# Shaping a nanobody around a DUF732 domain

A single proline sits in a loop between helices of our target, a DUF732 domain-containing protein from Mycolicibacterium. Four residues of the starting nanobody gather around its ring, while the CDR2 and CDR3 loops reach across the neighbouring helices.

Target sequence: MAALLVGAGGVVAAAPANAGKDDDEFIELLDIEGVPYANETEVIRAGKQYCLDRSRPNANMGQVNNDVMTKMEWSISELQDFARSAMRTLC

Starting nanobody: QVQLQESGGGLEQPGGSLRLSCATSGVTVSSVPVGWYRQAPGKQRELVATFVGRNLIDYADFVEGRFTISRDNAKNTVYLQMNGLRPEDTAVYYCHAVLSYVDSLDNENYWGQGTQVTVSS

Here is the predicted structure of the unmutated complex.
């Protein structure tokens, strides 16, 4: 079993055996949708952070979405494809 | 209609164990963030442990490996196994679920009624 620290504010533990499979599926969906990213490690980290951010009871999803678009230099449509891909695989 | 129903709280001794259950309806526990928050008297509600993804779990630092979140998808139920209980774990424990949509600024937060955990000193 492995513990995976993801994001700020806590220790995030990955379930064993399937974590890399979810990551691979996420990347595959991004490639299919045409979402641009600089490298796989950074976009996977962004996807996992997105799952974490949307899980909080007081999440401001407008700000979460805007921060991601700004950081990744995505259009709203690229953000939507990213978010959908993350929700289907990582989240 | 989303419903969250906690059970399993009670009185325990330091070092003891409890298992909390959150039975859910109107939501699929494997497809949304579902987890546990707690609130002690006079304090703000704080994260204990939550699923944030299919294979992603977020534990609060104070858990220190003593609690384990799990779920049974067939029963649509989330659990919190609490071991090594301490007096400072005394609180009402709430089940929480989030439904969010990509195109919306709105999150739909759902809370159970809470279950009391009391750890004597």
């Amino acid at each position: 079993m492995a513990a995976l620290l993801v994001g700020a504010g806590g220790v995030v533990a990955a379930a064993p055996a399937n974590a890399g499979k979810d990551d691979d599926e996420f990347i595959e969906l991004l490639d299919i949708e045409g979402v641009p990213y600089a490298n796989e490690t950074e976009v996977i980290r962004a996807g996992k952070q997105y799952c974490l951010d949307r899980s909080r009871p007081n999440a401001n999803m407008g700000q979460v979405n805007n921060d991601v678009m700004t950081k990744m230099e995505w259009s709203i449509s690229e953000l939507q494809d990213f978010a959908r891909s993350a929700m289907r695989t990582l989240c | 209609q989303v419903q969250l129903q906690e059970s399993g709280g009670g009185l325990e001794q330091p070092g003891g164990s409890l298992r909390l259950s959150c039975a859910t309806s109107g939501v699929t526990v494997s497809s949304v963030p579902v987890g546990w928050y707690r609130q002690a008297p006079g304090k703000q509600r704080e994260l204990v442990a939550t699923f944030v993804g299919r294979n992603l779990i977020d534990y609060a630092d104070f858990v220190e490996g003593r609690f384990t979140i799990s779920r049974d998808n067939a029963k649509n139920t989330v659990y919190l196994q609490m071991n090594g209980l301490r007096p400072e774990d005394t609180a009402v424990y709430y089940c929480h679920a989030v439904l969010s949509y990509v195109d919306s600024l709105d999150n739909e937060n759902y809370w159970g009624q809470g279950t009391q955990v009391t750890v004597s000193s």

All structures here are models, so read every effect on binding as a prediction rather than a measurement. Numbering runs sequentially along each chain, without an antibody scheme. Each round makes substitutions in the incumbent, the best nanobody so far.

## Round 1

The variant with L56E in CDR2 and N107D in CDR3 is predicted to bind much less tightly than the incumbent, our starting design. Binder Leu56 rests against the target's Val12 and Lys48, while binder Asn107 only grazes the target. The variant has no reliable pose, so the cost of either new negative charge is unclear.

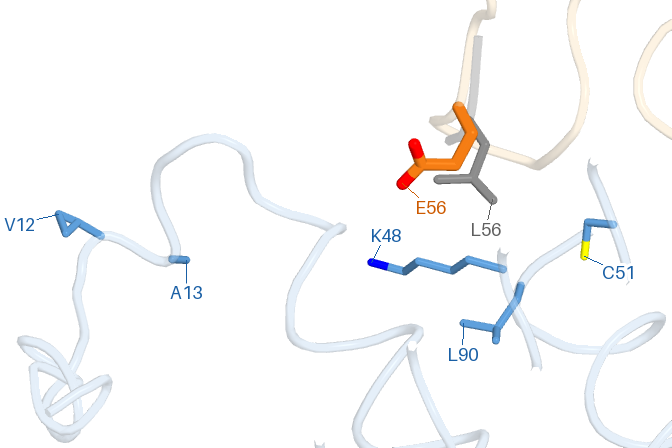
L56E beside the target's Val12, Lys48 and Leu90, with the old side chain gray, the new one orange and target residues blue. These views use one predicted model apiece and draw its polar contacts as dashes; some don't hold up in repeat predictions, and the text doesn't count them.

## Round 2

Compared with the incumbent, the binder carrying L56V and V98T shows a predicted loss of affinity. Valine shortens the side chain facing target Lys48, and threonine adds a hydroxyl where CDR3 meets target Ser55. Both could weaken packing, but the model settles on no dependable arrangement.

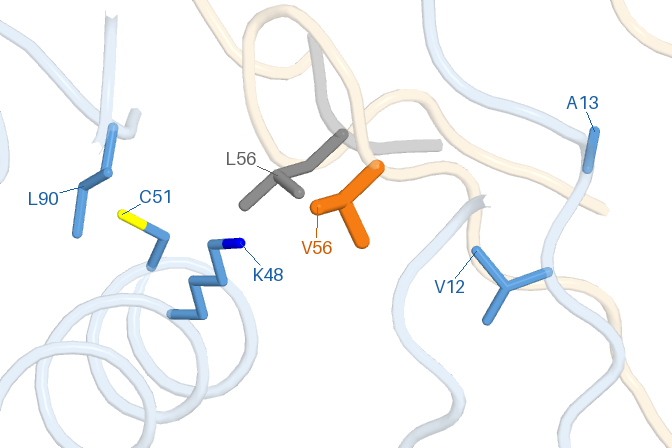
L56V with the target's Val12, Lys48 and Leu90.

## Round 3

S100M and Y101F, both in CDR3, are predicted to make a tighter binder. Ser100 hydrogen-bonds to the target's Arg54, whereas Met100 lies against both that arginine and target Met87. A flexible, nonpolar side chain plausibly suits the surface formed by a methionine and an arginine's hydrocarbon stem. Binder position 101 has no lasting contact before or after, though its contribution cannot be separated. Both substitutions enter the incumbent.

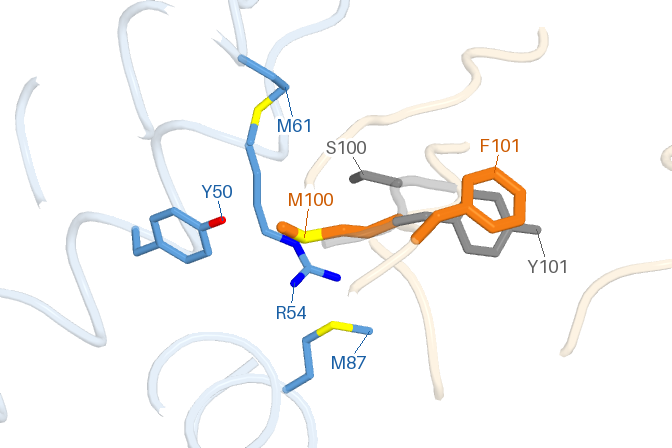
S100M and Y101F near the target's Tyr50, Arg54, Met61 and Met87.

## Round 4

With V52I, N55D, L56I and N107H, the nanobody is expected to bind far more weakly than the incumbent. In CDR2, Ile52 keeps valine's contacts with target Leu52 and Ser55 but loses Cys51, and Ile56 leaves target Lys48. Binder Asp55 replaces a hydrogen bond to target Asp22 with a nearby like charge, while His107 preserves asparagine's contacts. Binder Asp58 also slips off target Leu52, suggesting a displaced CDR2.

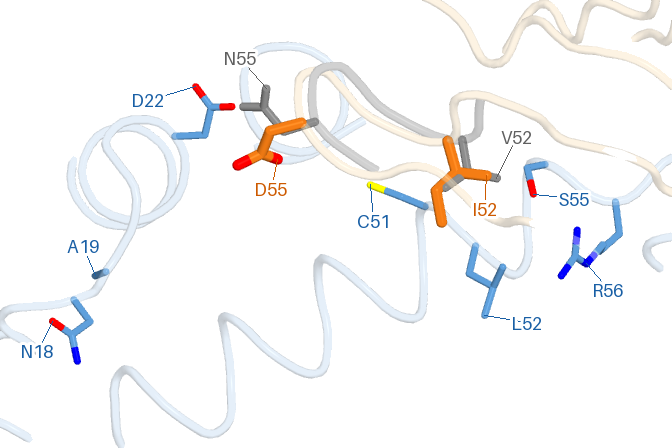
V52I and N55D with the target's Asp22, Cys51, Leu52 and Ser55.

## Round 5

N55Y and D103N bring a large drop in computed affinity. Binder Tyr55 hydrogen-bonds to target Asn18 and leans on Asp22. In CDR3, however, Asn103 loses aspartate's salt bridge to target Arg84 and its backbone hydrogen bond to Gln80. The binder's Arg54 also releases the backbone of target Arg88. These losses may outweigh what the ring adds.

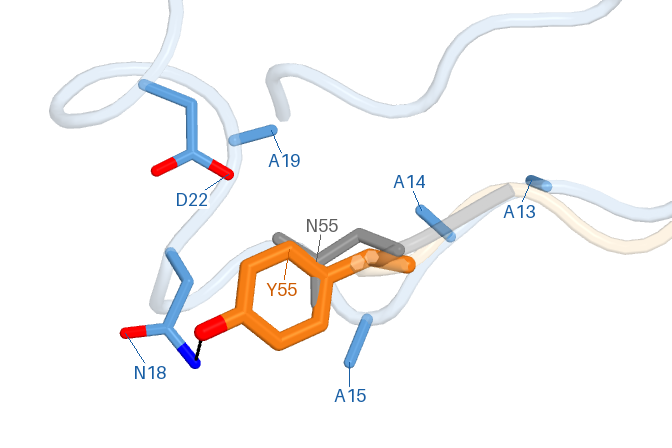
N55Y beside the target's Asn18, Ala19 and Asp22.

## Round 6

R54L, L56Y, I57F and D58E, all in CDR2, are predicted to make a looser binder. The binder's Arg54 holds target Arg88, Thr89 and Cys91, a stretch that leucine merely brushes. Tyr56 spreads onto target Val12, Ala14 and Leu90, and Phe57 forms a backbone hydrogen bond with target Ala13. Glu58 keeps the salt bridge to target Arg56 but leaves Leu52. The new contacts apparently fail to repay those surrendered.

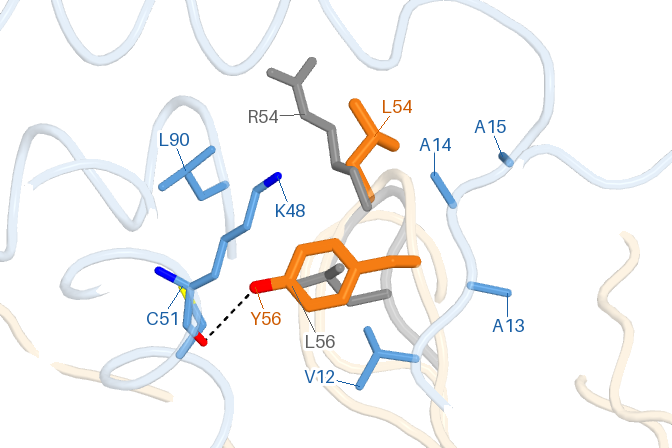
L56Y and R54L with the target's Val12, Ala14, Lys48, Leu90 and Cys91.

## Round 7

The L56V, V98Q, V102D and D106W variant is expected to hold the target much less firmly. Binder Val98 normally meets target Ser55, and Val102 lies on target Arg84 and Met87, so two nonpolar contacts turn polar. Meanwhile, position 56 shrinks and the peripheral position 106 grows. No trustworthy pose emerges to show which matters.

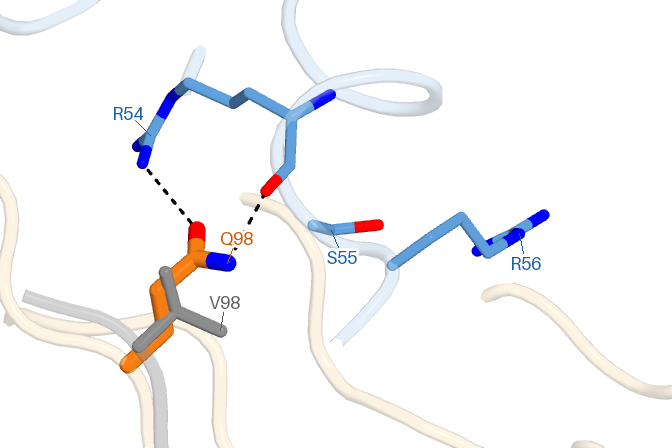
V98Q near the target's Arg54, Ser55 and Arg56.

## Round 8

The binder carrying Y59M, V102G, N107I and N109L shows a steep predicted loss of affinity. Its original Asn107 and Asn109 hydrogen-bond to the backbone of target Arg54 and Pro57, respectively, which hydrocarbon side chains cannot do. Glycine removes the side chain resting on target Met87, while binder Tyr59 has little contact to lose. Without a reliable pose, these remain possible explanations.

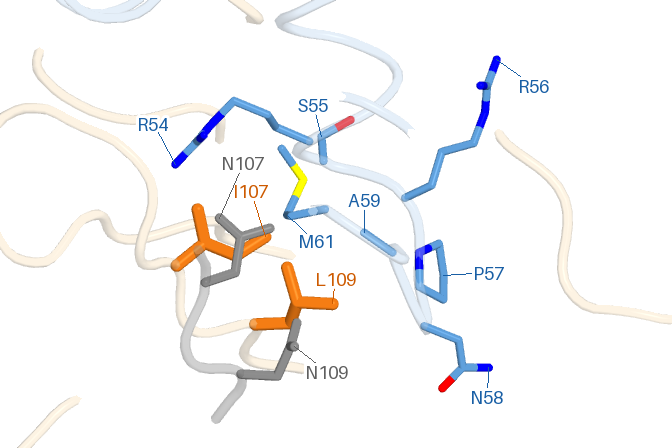
N107I and N109L along the target's Arg54, Pro57 and Met61.

## Round 9

V52Q and H96L are predicted to loosen binding considerably. Binder Gln52 gains a hydrogen bond to the backbone of target Leu52 but loses Cys51 and Ser55, and binder Asp58 again leaves that leucine. In CDR3, Leu96 touches target Pro57 as histidine does. As in round 4, a larger residue at position 52 may fit poorly against the helix.

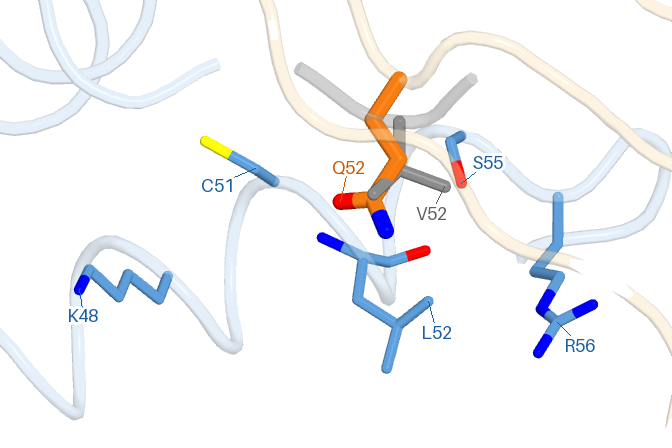
V52Q facing the target's Cys51, Leu52 and Ser55.

## Round 10

With T28L, N55D, M100P and F101Y, the nanobody is expected to bind far less tightly. Binder positions 28, in CDR1, and 101 make no steady contact either way, and Asp55 again sits near target Asp22. Pro100 retains target Met87 but loses Arg54. Binder Val102 also lifts off the target and Asp103 loses its bond to target Gln80, suggesting that proline's rigid backbone reshapes CDR3.

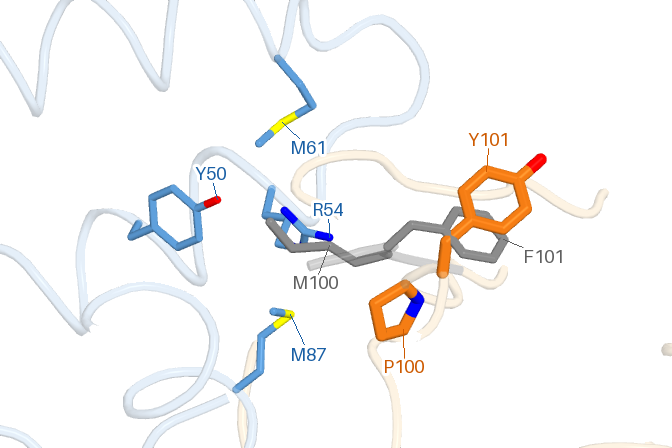
M100P and F101Y with the target's Tyr50, Arg54 and Met87.

## Round 11

D58T, Y59S, V98Y and L105V produce a large fall in predicted affinity. Threonine cannot reproduce binder Asp58's salt bridge to target Arg56, and valine shortens Leu105, which nestles among target Asn65, Ile76, Leu79 and Gln80. Tyr98 adds bulk where valine meets target Ser55, while Ser59 replaces a marginal contact. The pose is too uncertain to apportion the loss.

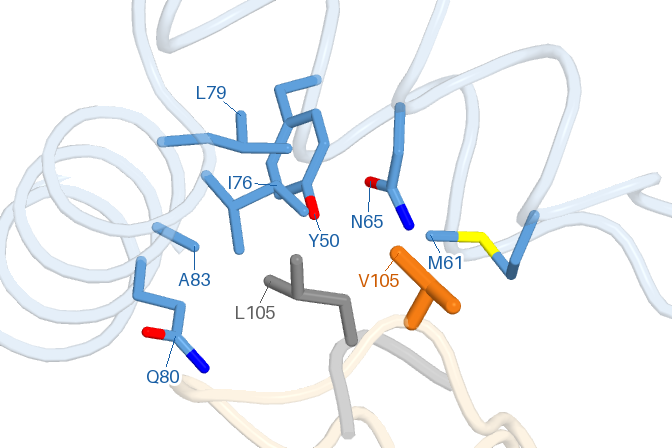
L105V, laid onto the earlier design's pose, among the target's Asn65, Ile76, Leu79 and Gln80.

## Round 12

H96W and L105I are expected to make a much looser binder. Tryptophan enlarges a side chain beside target Pro57, and isoleucine moves leucine's branch closer to the backbone, changing the shape offered to target Ile76 and Leu79. Either could spoil a close fit, but again no convincing pose appears.

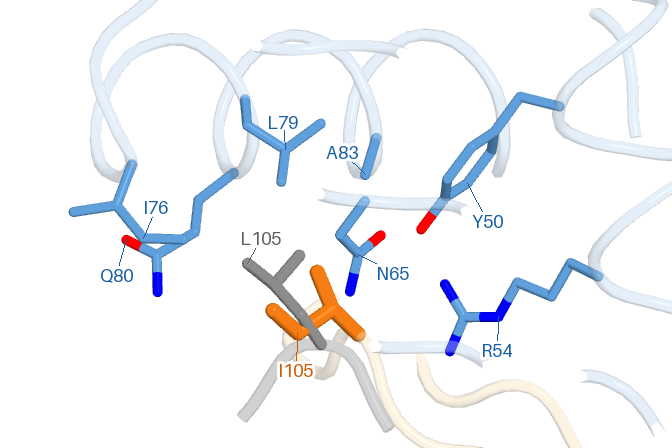
L105I with the target's Asn65, Ile76, Leu79 and Gln80.

## Round 13

The D58W, Y59F, V102I and L105P variant is predicted to bind less tightly than the incumbent. Trp58 trades the salt bridge for packing on target Gly10 and Val12, and Phe59 gains a backbone hydrogen bond to target Val11. Ile102 keeps target Met87 but loses Arg84. Pro105 abandons leucine's pocket for target Met61, and binder Asp103 and Asn109 lose hydrogen bonds. CDR2's gains seem to be outweighed by losses along CDR3.

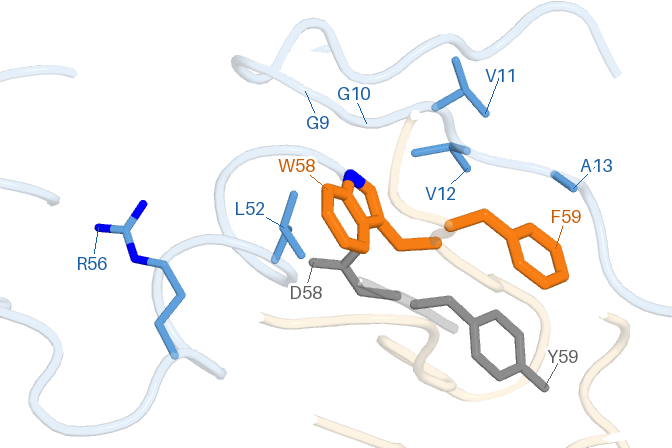
D58W and Y59F beside the target's Gly10, Val11, Val12, Leu52 and Arg56.

## Round 14

The binder carrying T50I, N55L, L56Y and N107K shows lower computed affinity. Its Ile50 barely reaches the target, much like threonine. Leu55 cannot hydrogen-bond to target Asp22, and Tyr56 only skims target Lys48. Lys107 stays on target Met61 but shifts its hydrogen bond from the backbone of target Arg54 to that of Arg56. Binder Arg54 and Asp58 each shed a contact too, so a slackened CDR2 is a plausible cause.

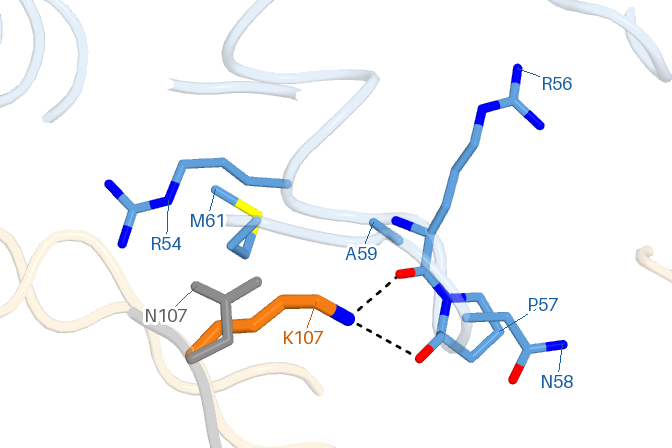
N107K near the target's Arg54, Arg56 and Met61.

## Round 15

V52A, N55S, L56P and D103E are expected to weaken binding. Binder Ala52 touches the target helix only lightly, and neither Ser55 nor Pro56 maintains a contact. Glu103 keeps the backbone hydrogen bond to target Gln80 but loses the salt bridge to Arg84. With three CDR2 side chains trimmed together, there may be too little left to grip the helix.

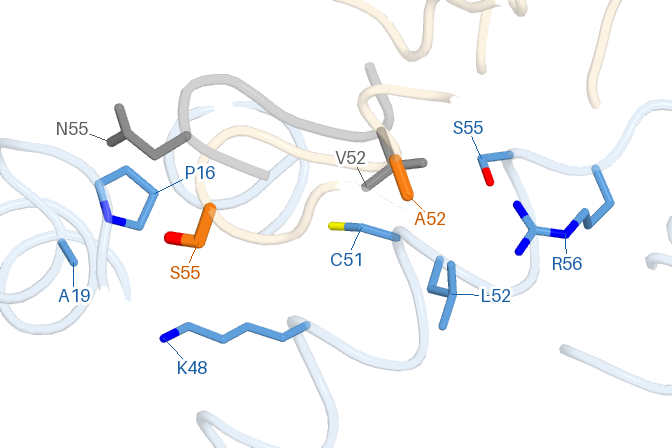
V52A and N55S with the target's Ala19, Cys51, Leu52 and Ser55.

## Round 16

The variant with V52A, N55D, L56I and L99V is predicted to bind more tightly than the incumbent. Binder Ala52 retains only target Leu52, but Ile56 now covers target Lys48, Cys51 and Leu52, where leucine reached just the lysine. Binder Asp55 still faces the like-charged target Asp22, and CDR3 position 99 has no steady contact before or after.

Round 4 also contains N55D and L56I, but alongside the larger Ile52. Alanine may leave room for Ile56 to settle onto the helix, although other differences prevent a clean comparison. All four substitutions are carried forward.

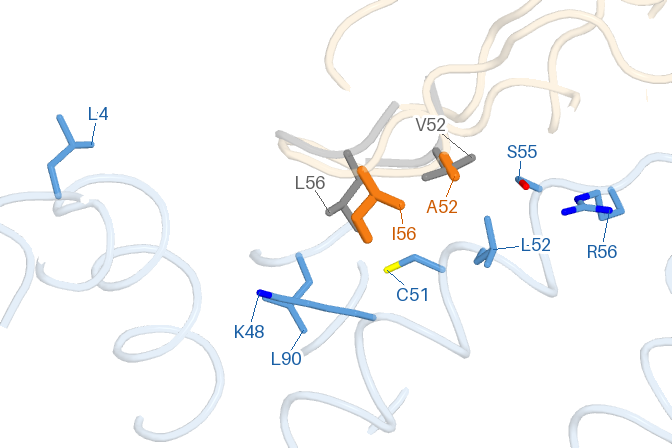
L56I and V52A against the target's Lys48, Cys51 and Leu52.

## Round 17

R54T and L105A lead to a large predicted loss of affinity. In the new incumbent, binder Arg54 forms a salt bridge with target Asp22 and contacts Arg88 and Thr89. Threonine preserves only the backbone hydrogen bond to target Leu90. Ala105 vacates leucine's pocket, and although binder Asp103 regains target Arg84, it loses its bond to Gln80. Both loops appear to lose an anchor.

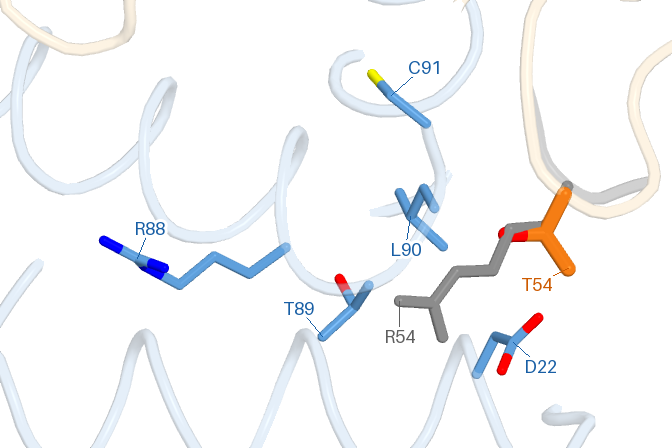
R54T with the target's Asp22, Arg88, Thr89 and Leu90.

## Round 18

A52I, G53Y, D55S and N107K are expected to make a far looser binder. Ile52 still touches only target Leu52, while Tyr53 takes up target Lys48 and Cys51, which binder Ile56 loses. This suggests competition for the same space. Binder Ser55 removes the like charge but makes no steady contact, and Lys107 exchanges asparagine's hydrogen bonds to target Arg54 for one to the backbone of Arg56.

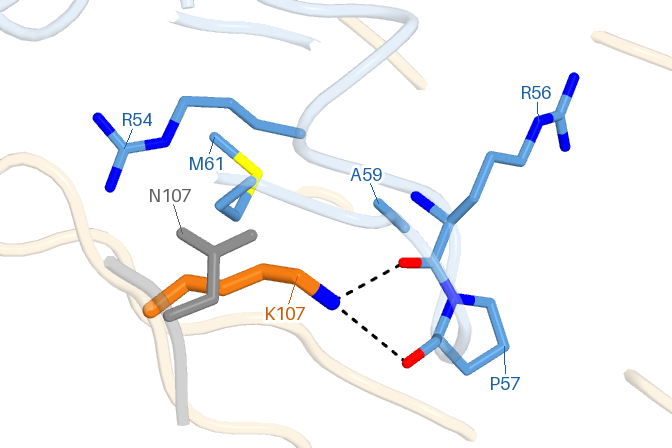
N107K beside the target's Arg54, Arg56 and Met61.

## The final nanobody

The round 16 design is the overall best, combining V52A, N55D, L56I, L99V, S100M and Y101F. It is predicted to bind much more tightly than the start, with moderate confidence in the modelled interface.

Final sequence: QVQLQESGGGLEQPGGSLRLSCATSGVTVSSVPVGWYRQAPGKQRELVATFAGRDIIDYADFVEGRFTISRDNAKNTVYLQMNGLRPEDTAVYYCHAVVMFVDSLDNENYWGQGTQVTVSS

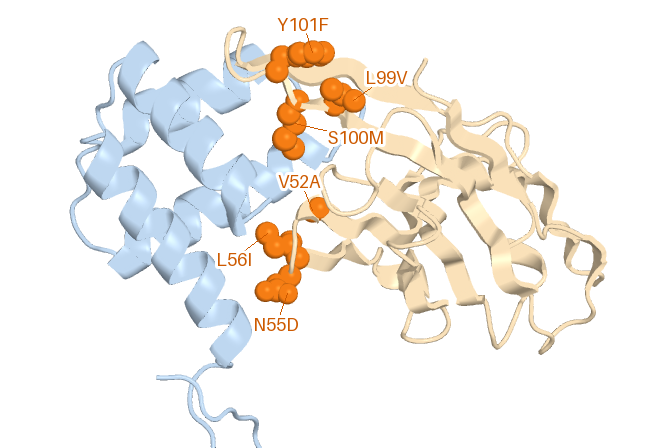
The final complex, with the target pale blue, the binder pale orange and side chains that differ from the start shown as orange spheres.

## What this target wants

Because substitutions always arrive in groups, preferences at single positions are inferences. In CDR2, the predictions favor a small residue at 52 paired with isoleucine at 56, against target Lys48, Cys51 and Leu52. Binder Arg54 supplies reach and positive charge toward target Asp22, and Asp58 pairs with target Arg56. Binder Asp55 is tolerated in this setting, with no evidence that it helps.

In CDR3, they favor nonpolar Met100 and Val102 over target Met87, Val98 on target Ser55, and Leu105 in the pocket by target Ile76 and Leu79. Binder Asp103, Asn107 and Asn109 provide hydrogen bonds, while His96 and the framework's Tyr37 and Trp111 surround target Pro57.

The predictions argue against adding bulk at binder positions 52 and 53, putting proline at 56, 100 or 105, replacing Arg54 or Leu105, and gaining contacts around target Val12 at the expense of established anchors.